Nanobody variants against a cyclic nucleotide-binding domain-containing protein

The target was a cyclic nucleotide-binding domain-containing protein, possibly a single domain of it: MDLLEIFSDSEDLVDFPAGSVIITEGQEGDLMYVVMDGEAVISLKEKELATAGPGEIIGEMALINSEIRSATVTARTDCTLAQIDQKSFESLLRYVPDFSMHVMNVLANRLQTAYDLIE

The starting nanobody, numbered sequentially and not by an antibody scheme, was: EVQLVESGGRLVRTGGSLRLSCAASGFTSGINIMGWFRQAPGKEREVVAAIFRKSSVKWHADFVKGRFTISRDNAKNTVYLQMNSLKPEDTAVYYCAANAGDPSRGGRYEDYWGQGTQVTVSS

All structures and effects on binding were predicted by a model, not measured.

The first candidate was I33N in CDR1, where the isoleucine lay against target S91 and Y95. The swap was predicted to be very damaging. The model could not place the nanobody reliably, perhaps because a polar amide was a poor partner for the tyrosine ring.

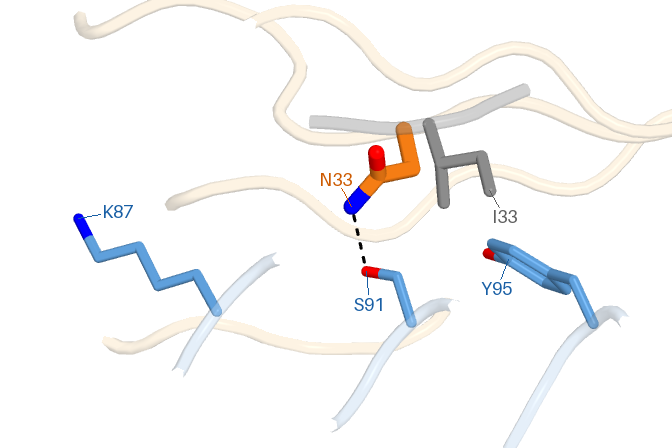
I33N beside target K87, S91 and Y95, with the old side chain gray, the new one orange and target residues blue. The close-ups each come from a single predicted structure, whose polar contacts are dashed; the text counts only contacts that most of the models share.

F52H replaced a CDR2 phenylalanine that touched target S88, S91 and L92. This candidate was less likely to bind, by the model, than the start. Its placement was uncertain, but the more polar ring probably suited target L92 less well.

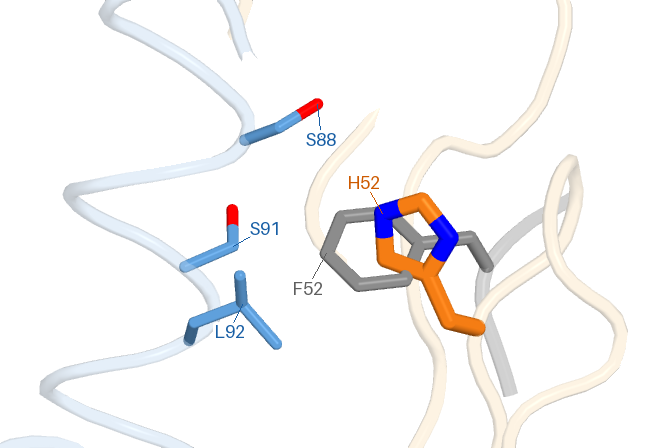
F52H with target S88, S91 and L92.

In CDR3, N99L changed an asparagine that rested on target Y95 and hydrogen-bonded to it through the backbone. It was a predicted gain and became the running best. Leucine kept both interactions and also reached target S91 and R94, suggesting that a nonpolar side chain covered this end of the helix better.

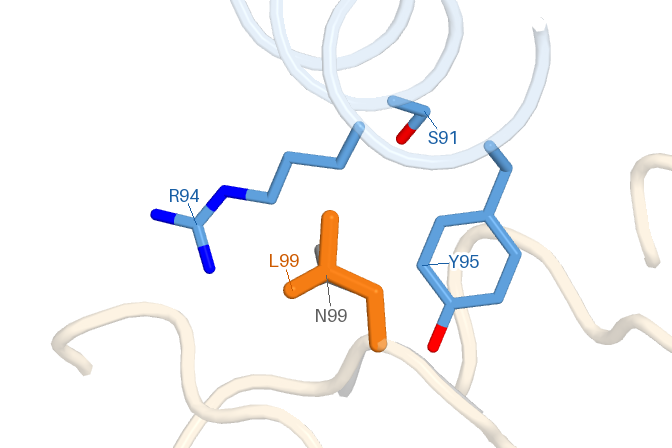
N99L with target S91, R94 and Y95.

D111F removed a CDR3 aspartate that, in the new running best, formed a salt bridge with target R94 and a hydrogen bond with target Y95. The result was computed to be strongly unfavorable. No dependable binding arrangement emerged, plausibly because phenylalanine added bulk and could make neither polar interaction.

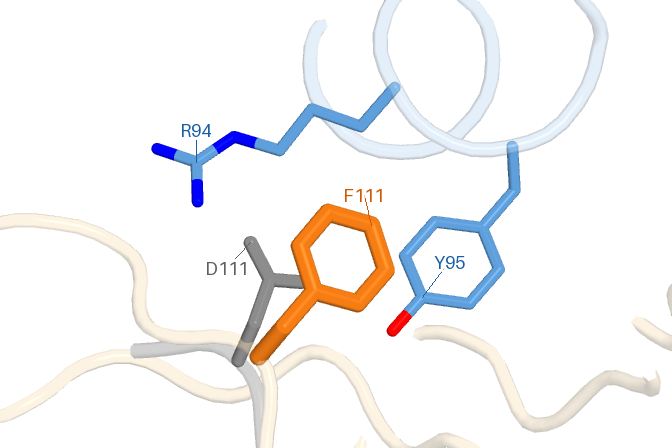
D111F laid onto the earlier design's pose, with target R94 and Y95.

The CDR2 swap S56K lengthened a residue that touched target D9 and hydrogen-bonded to target E11. It was predicted to be neutral and was not kept. Lysine contacted both acidic residues and formed a salt bridge with E11, but binder N32 lost its hydrogen bonds to target S91 and the K87 backbone. These changes may have offset each other.

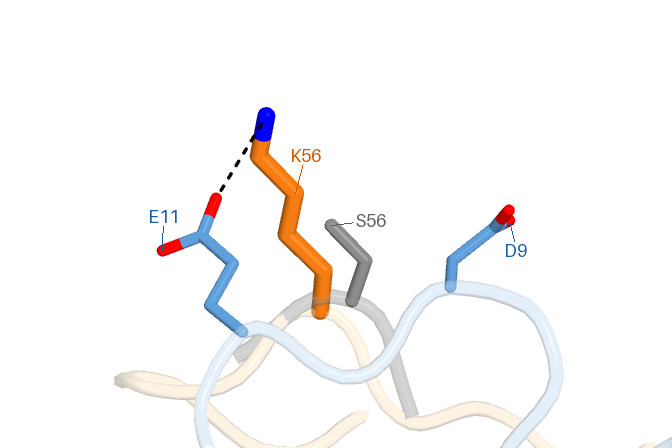
S56K with target D9 and E11.

F52H was then tried alongside the retained N99L, in a design whose phenylalanine still met target S88, S91 and L92. This time the predicted loss was large. The complex again could not be modelled with confidence, consistent with a preference for a nonpolar side chain here.

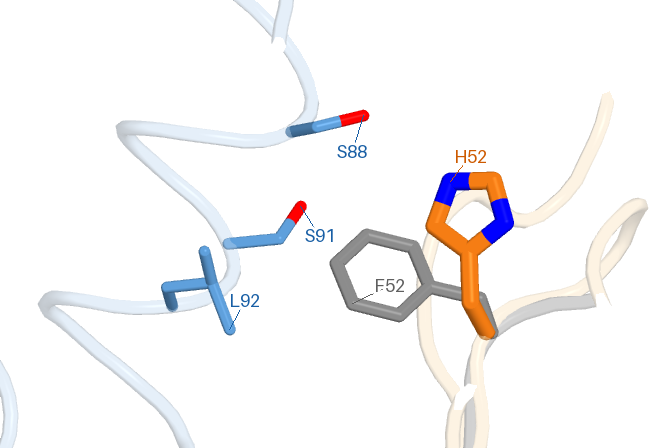
F52H laid onto the earlier design's pose, with target S88, S91 and L92.

F52L put an aliphatic side chain in place of the same ring and its contacts with target S88, S91 and L92. The swap was predicted to be advantageous, making N99L+F52L the running best. Leucine held on to target S88 and L92 but let go of S91. Elsewhere, binder D102 gained a salt bridge with target K87, and binder Y109 reached target R94. Binder N32 lost its hydrogen bonds, and binder D111 its salt bridge to target R94. The site apparently favored hydrophobicity without needing a ring, and the smaller residue may have let CDR3 settle differently.

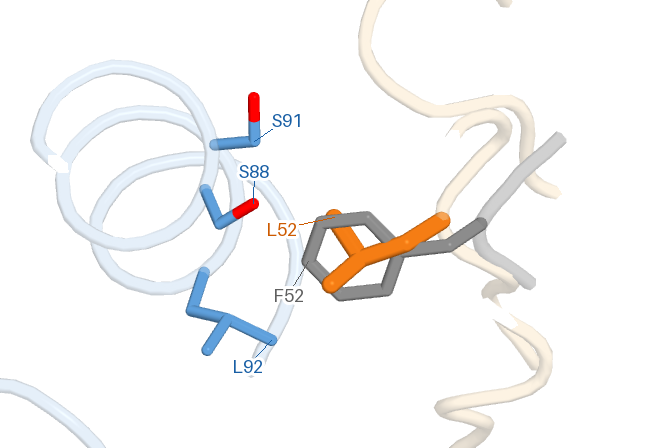
F52L with target S88, S91 and L92.

Further along CDR2, W59L replaced a tryptophan that spanned target I6, V96 and P97. It was predicted to be tolerated, and the running best stayed unchanged. Leucine retained target I6 and V96 and touched L92 instead of P97. Salt bridges formed from binder K54 to target D12 and from binder D111 to target R94, while binder V47, A50 and S56 lost packing contacts. Leucine seemed to preserve enough of the hydrophobic contact for an even trade.

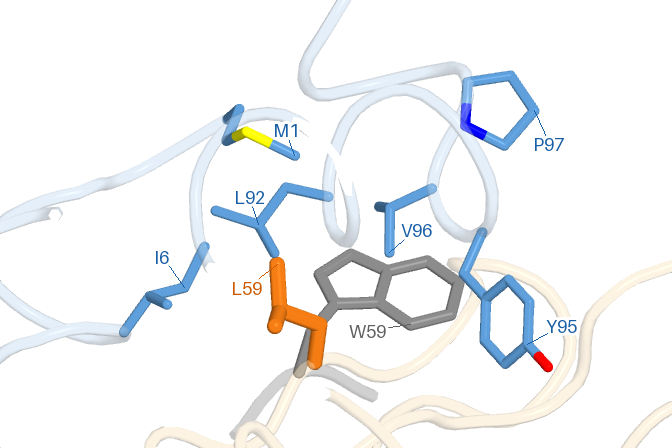
W59L with target M1, I6, L92, Y95, V96 and P97.

D111M returned to the CDR3 aspartate, whose contact was now the hydrogen bond to target Y95. The model rated this candidate less likely to bind. Methionine lay against the tyrosine, whose backbone hydrogen-bond partners switched from binder A98 and L99 to binder G35 and A97. Binder W59 also lost target P97. Together with D111F, this suggested that the aspartate helped hold the tyrosine in position.

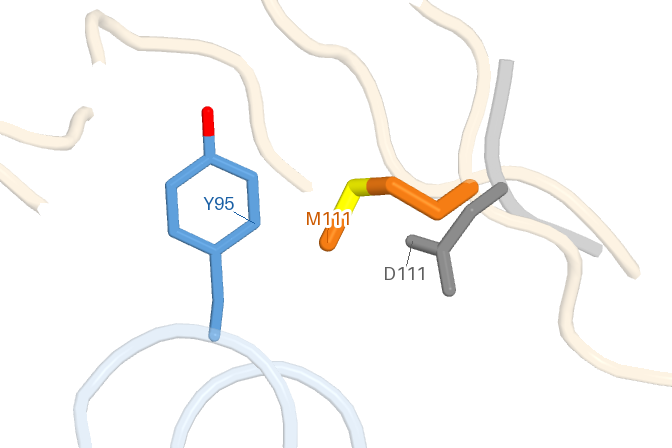
D111M with target Y95.

V57E introduced a charge at a CDR2 valine that sat against target I6, F7 and S10. It was predicted to be highly deleterious. The nanobody adopted a different pose, with the glutamate near the similarly charged target E5. A carboxylate was probably hard to accommodate on a hydrophobic patch surrounded by acidic residues.

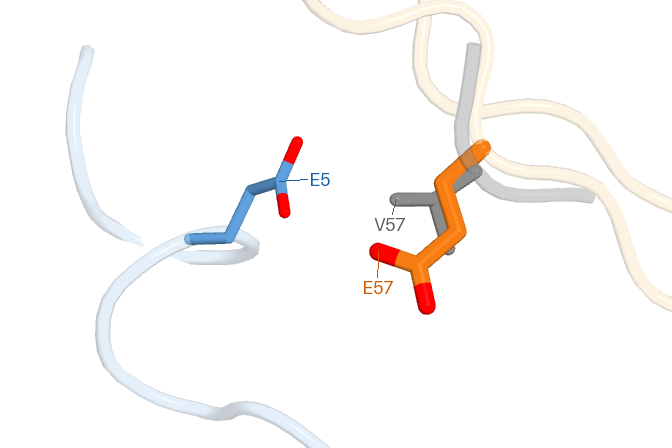
V57E near target E5, with the old binder laid onto the new pose.

Back in CDR1, I33P replaced the isoleucine touching target S91 and Y95. This was computed to be unfavorable. Proline contacted target K87 and S91 but no longer Y95. Binder R53 gained salt bridges to target D12 and D85, while binder K58 lost its backbone hydrogen bond to target I6 and its salt bridge to target D9. As with asparagine, poorer packing around the tyrosine was a likely cause, and proline may also have altered the loop.

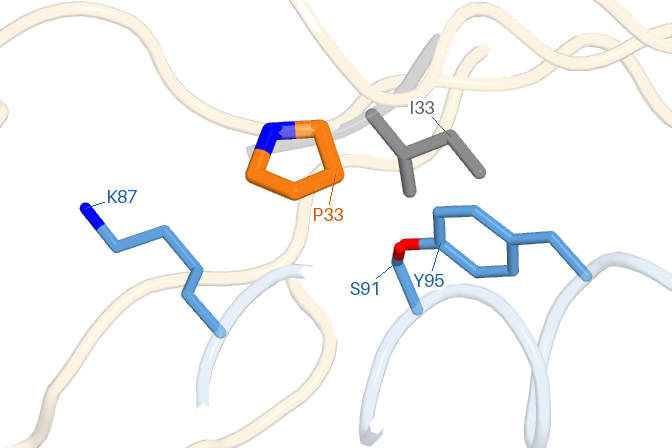
I33P with target K87, S91 and Y95.

A98Y enlarged a CDR3 alanine whose backbone hydrogen-bonded to target Y95. A large predicted loss followed. The new tyrosine made no consistent contact with the target, and binder K58 lost its backbone hydrogen bond to target I6. There may have been too little room for a ring at this position.

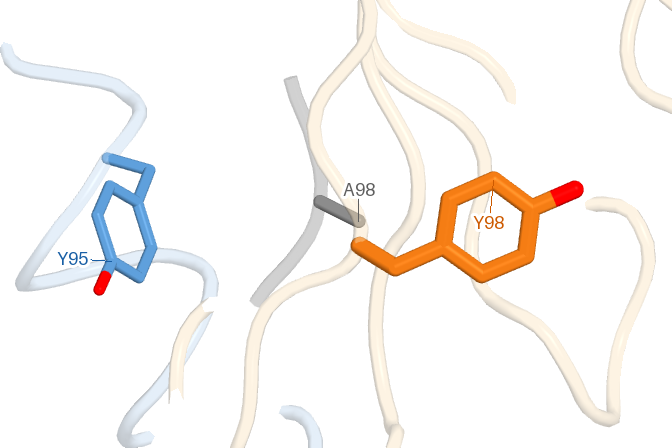
A98Y with target Y95.

W59R exchanged the tryptophan covering target I6, V96 and P97 for a basic residue. The candidate was far less likely to bind, by the model. The nanobody shifted, the arginine formed a salt bridge with target D98, and binder I33, L52 and S56 each lost a contact. Binder R108 paired with target D85, but binder R105 came near the positive target K87. The new salt bridges apparently could not replace the hydrophobic packing.

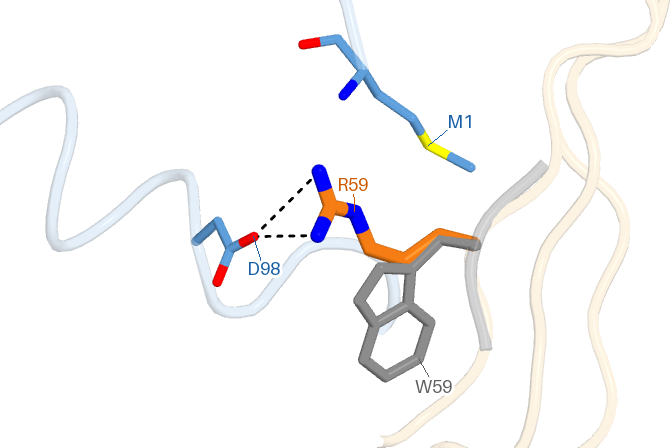
W59R with target M1 and D98, the old binder laid onto the new pose.

W59M put a flexible nonpolar chain where the tryptophan met target I6, V96 and P97. It was predicted to be severely damaging. Methionine kept only target V96. Binder D111 regained its salt bridge to target R94, but binder D102 lost target K87 and binder Y109 lost target R94. Hydrophobicity alone therefore seemed insufficient. Reaching target I6 may have mattered, since tryptophan and leucine did so while methionine and arginine did not.

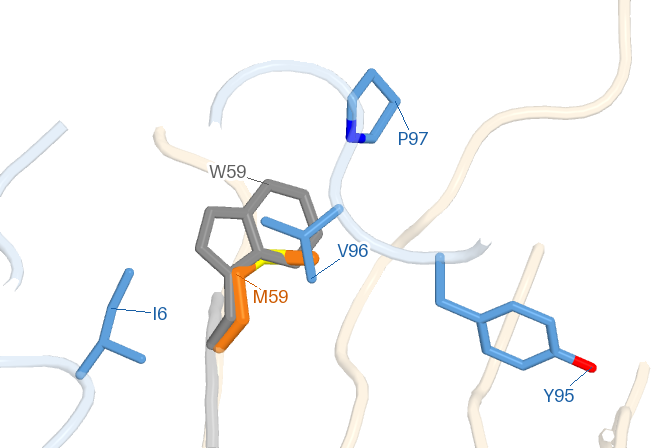
W59M with target I6, Y95, V96 and P97.

V57A trimmed the CDR2 valine lying on target I6, F7 and S10. The swap was predicted to be beneficial and was kept. Alanine still touched target I6 and F7, though not S10. Salt bridges appeared from binder K54 to target D12 and from binder framework K76 to target E11, while binder S56 lost target D9. The smaller side chain may have let the nanobody fit better against the acidic loop.

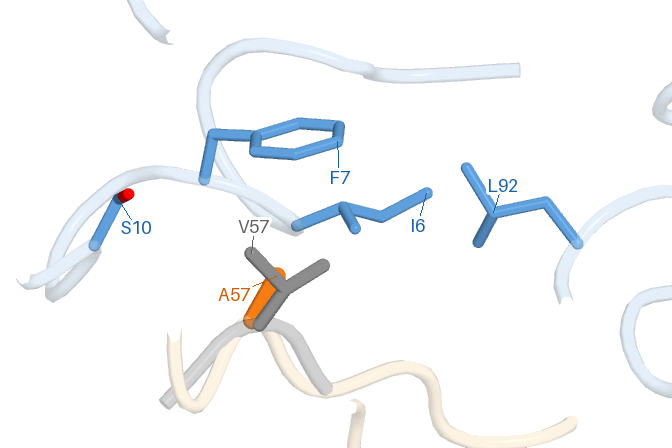
V57A with target I6, F7, S10 and L92.

The best design overall carried F52L+V57A+N99L. Its interface was confidently predicted, and it was far more likely to bind, by the model, than the start. Its sequence was: EVQLVESGGRLVRTGGSLRLSCAASGFTSGINIMGWFRQAPGKEREVVAAILRKSSAKWHADFVKGRFTISRDNAKNTVYLQMNSLKPEDTAVYYCAALAGDPSRGGRYEDYWGQGTQVTVSS

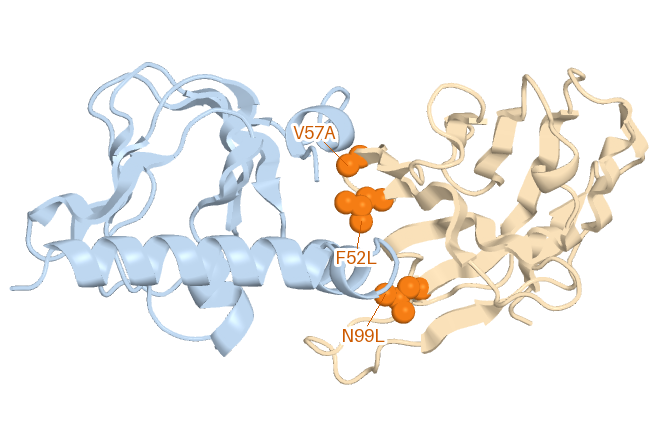
The final complex, with the target pale blue, the binder pale orange and side chains that differ from the start as orange spheres.

The predictions favored a binder that surrounded target Y95, with nonpolar packing from binder I33, F37, A50, A97 and L99 and hydrogen bonds from binder D111 and the A98 and L99 backbones. In CDR2 they favored hydrophobic residues of particular size and shape: leucine at 52 against target S88 and L92, alanine at 57 against target I6 and F7, and tryptophan or leucine at 59 reaching target I6 and V96. Around these contacts, binder K54, K58, K65, R72 and K76 paired with acidic target residues, and binder D102 with target K87. None of those charges was tested by a swap of its own, and an extra lysine at binder position 56 brought no predicted benefit.

The predictions argued against polar or charged replacements at binder positions 33, 52, 57 and 59. They also disfavored proline at 33, methionine at 59, a bulky ring at 98 and hydrophobic substitutes for the aspartate at 111.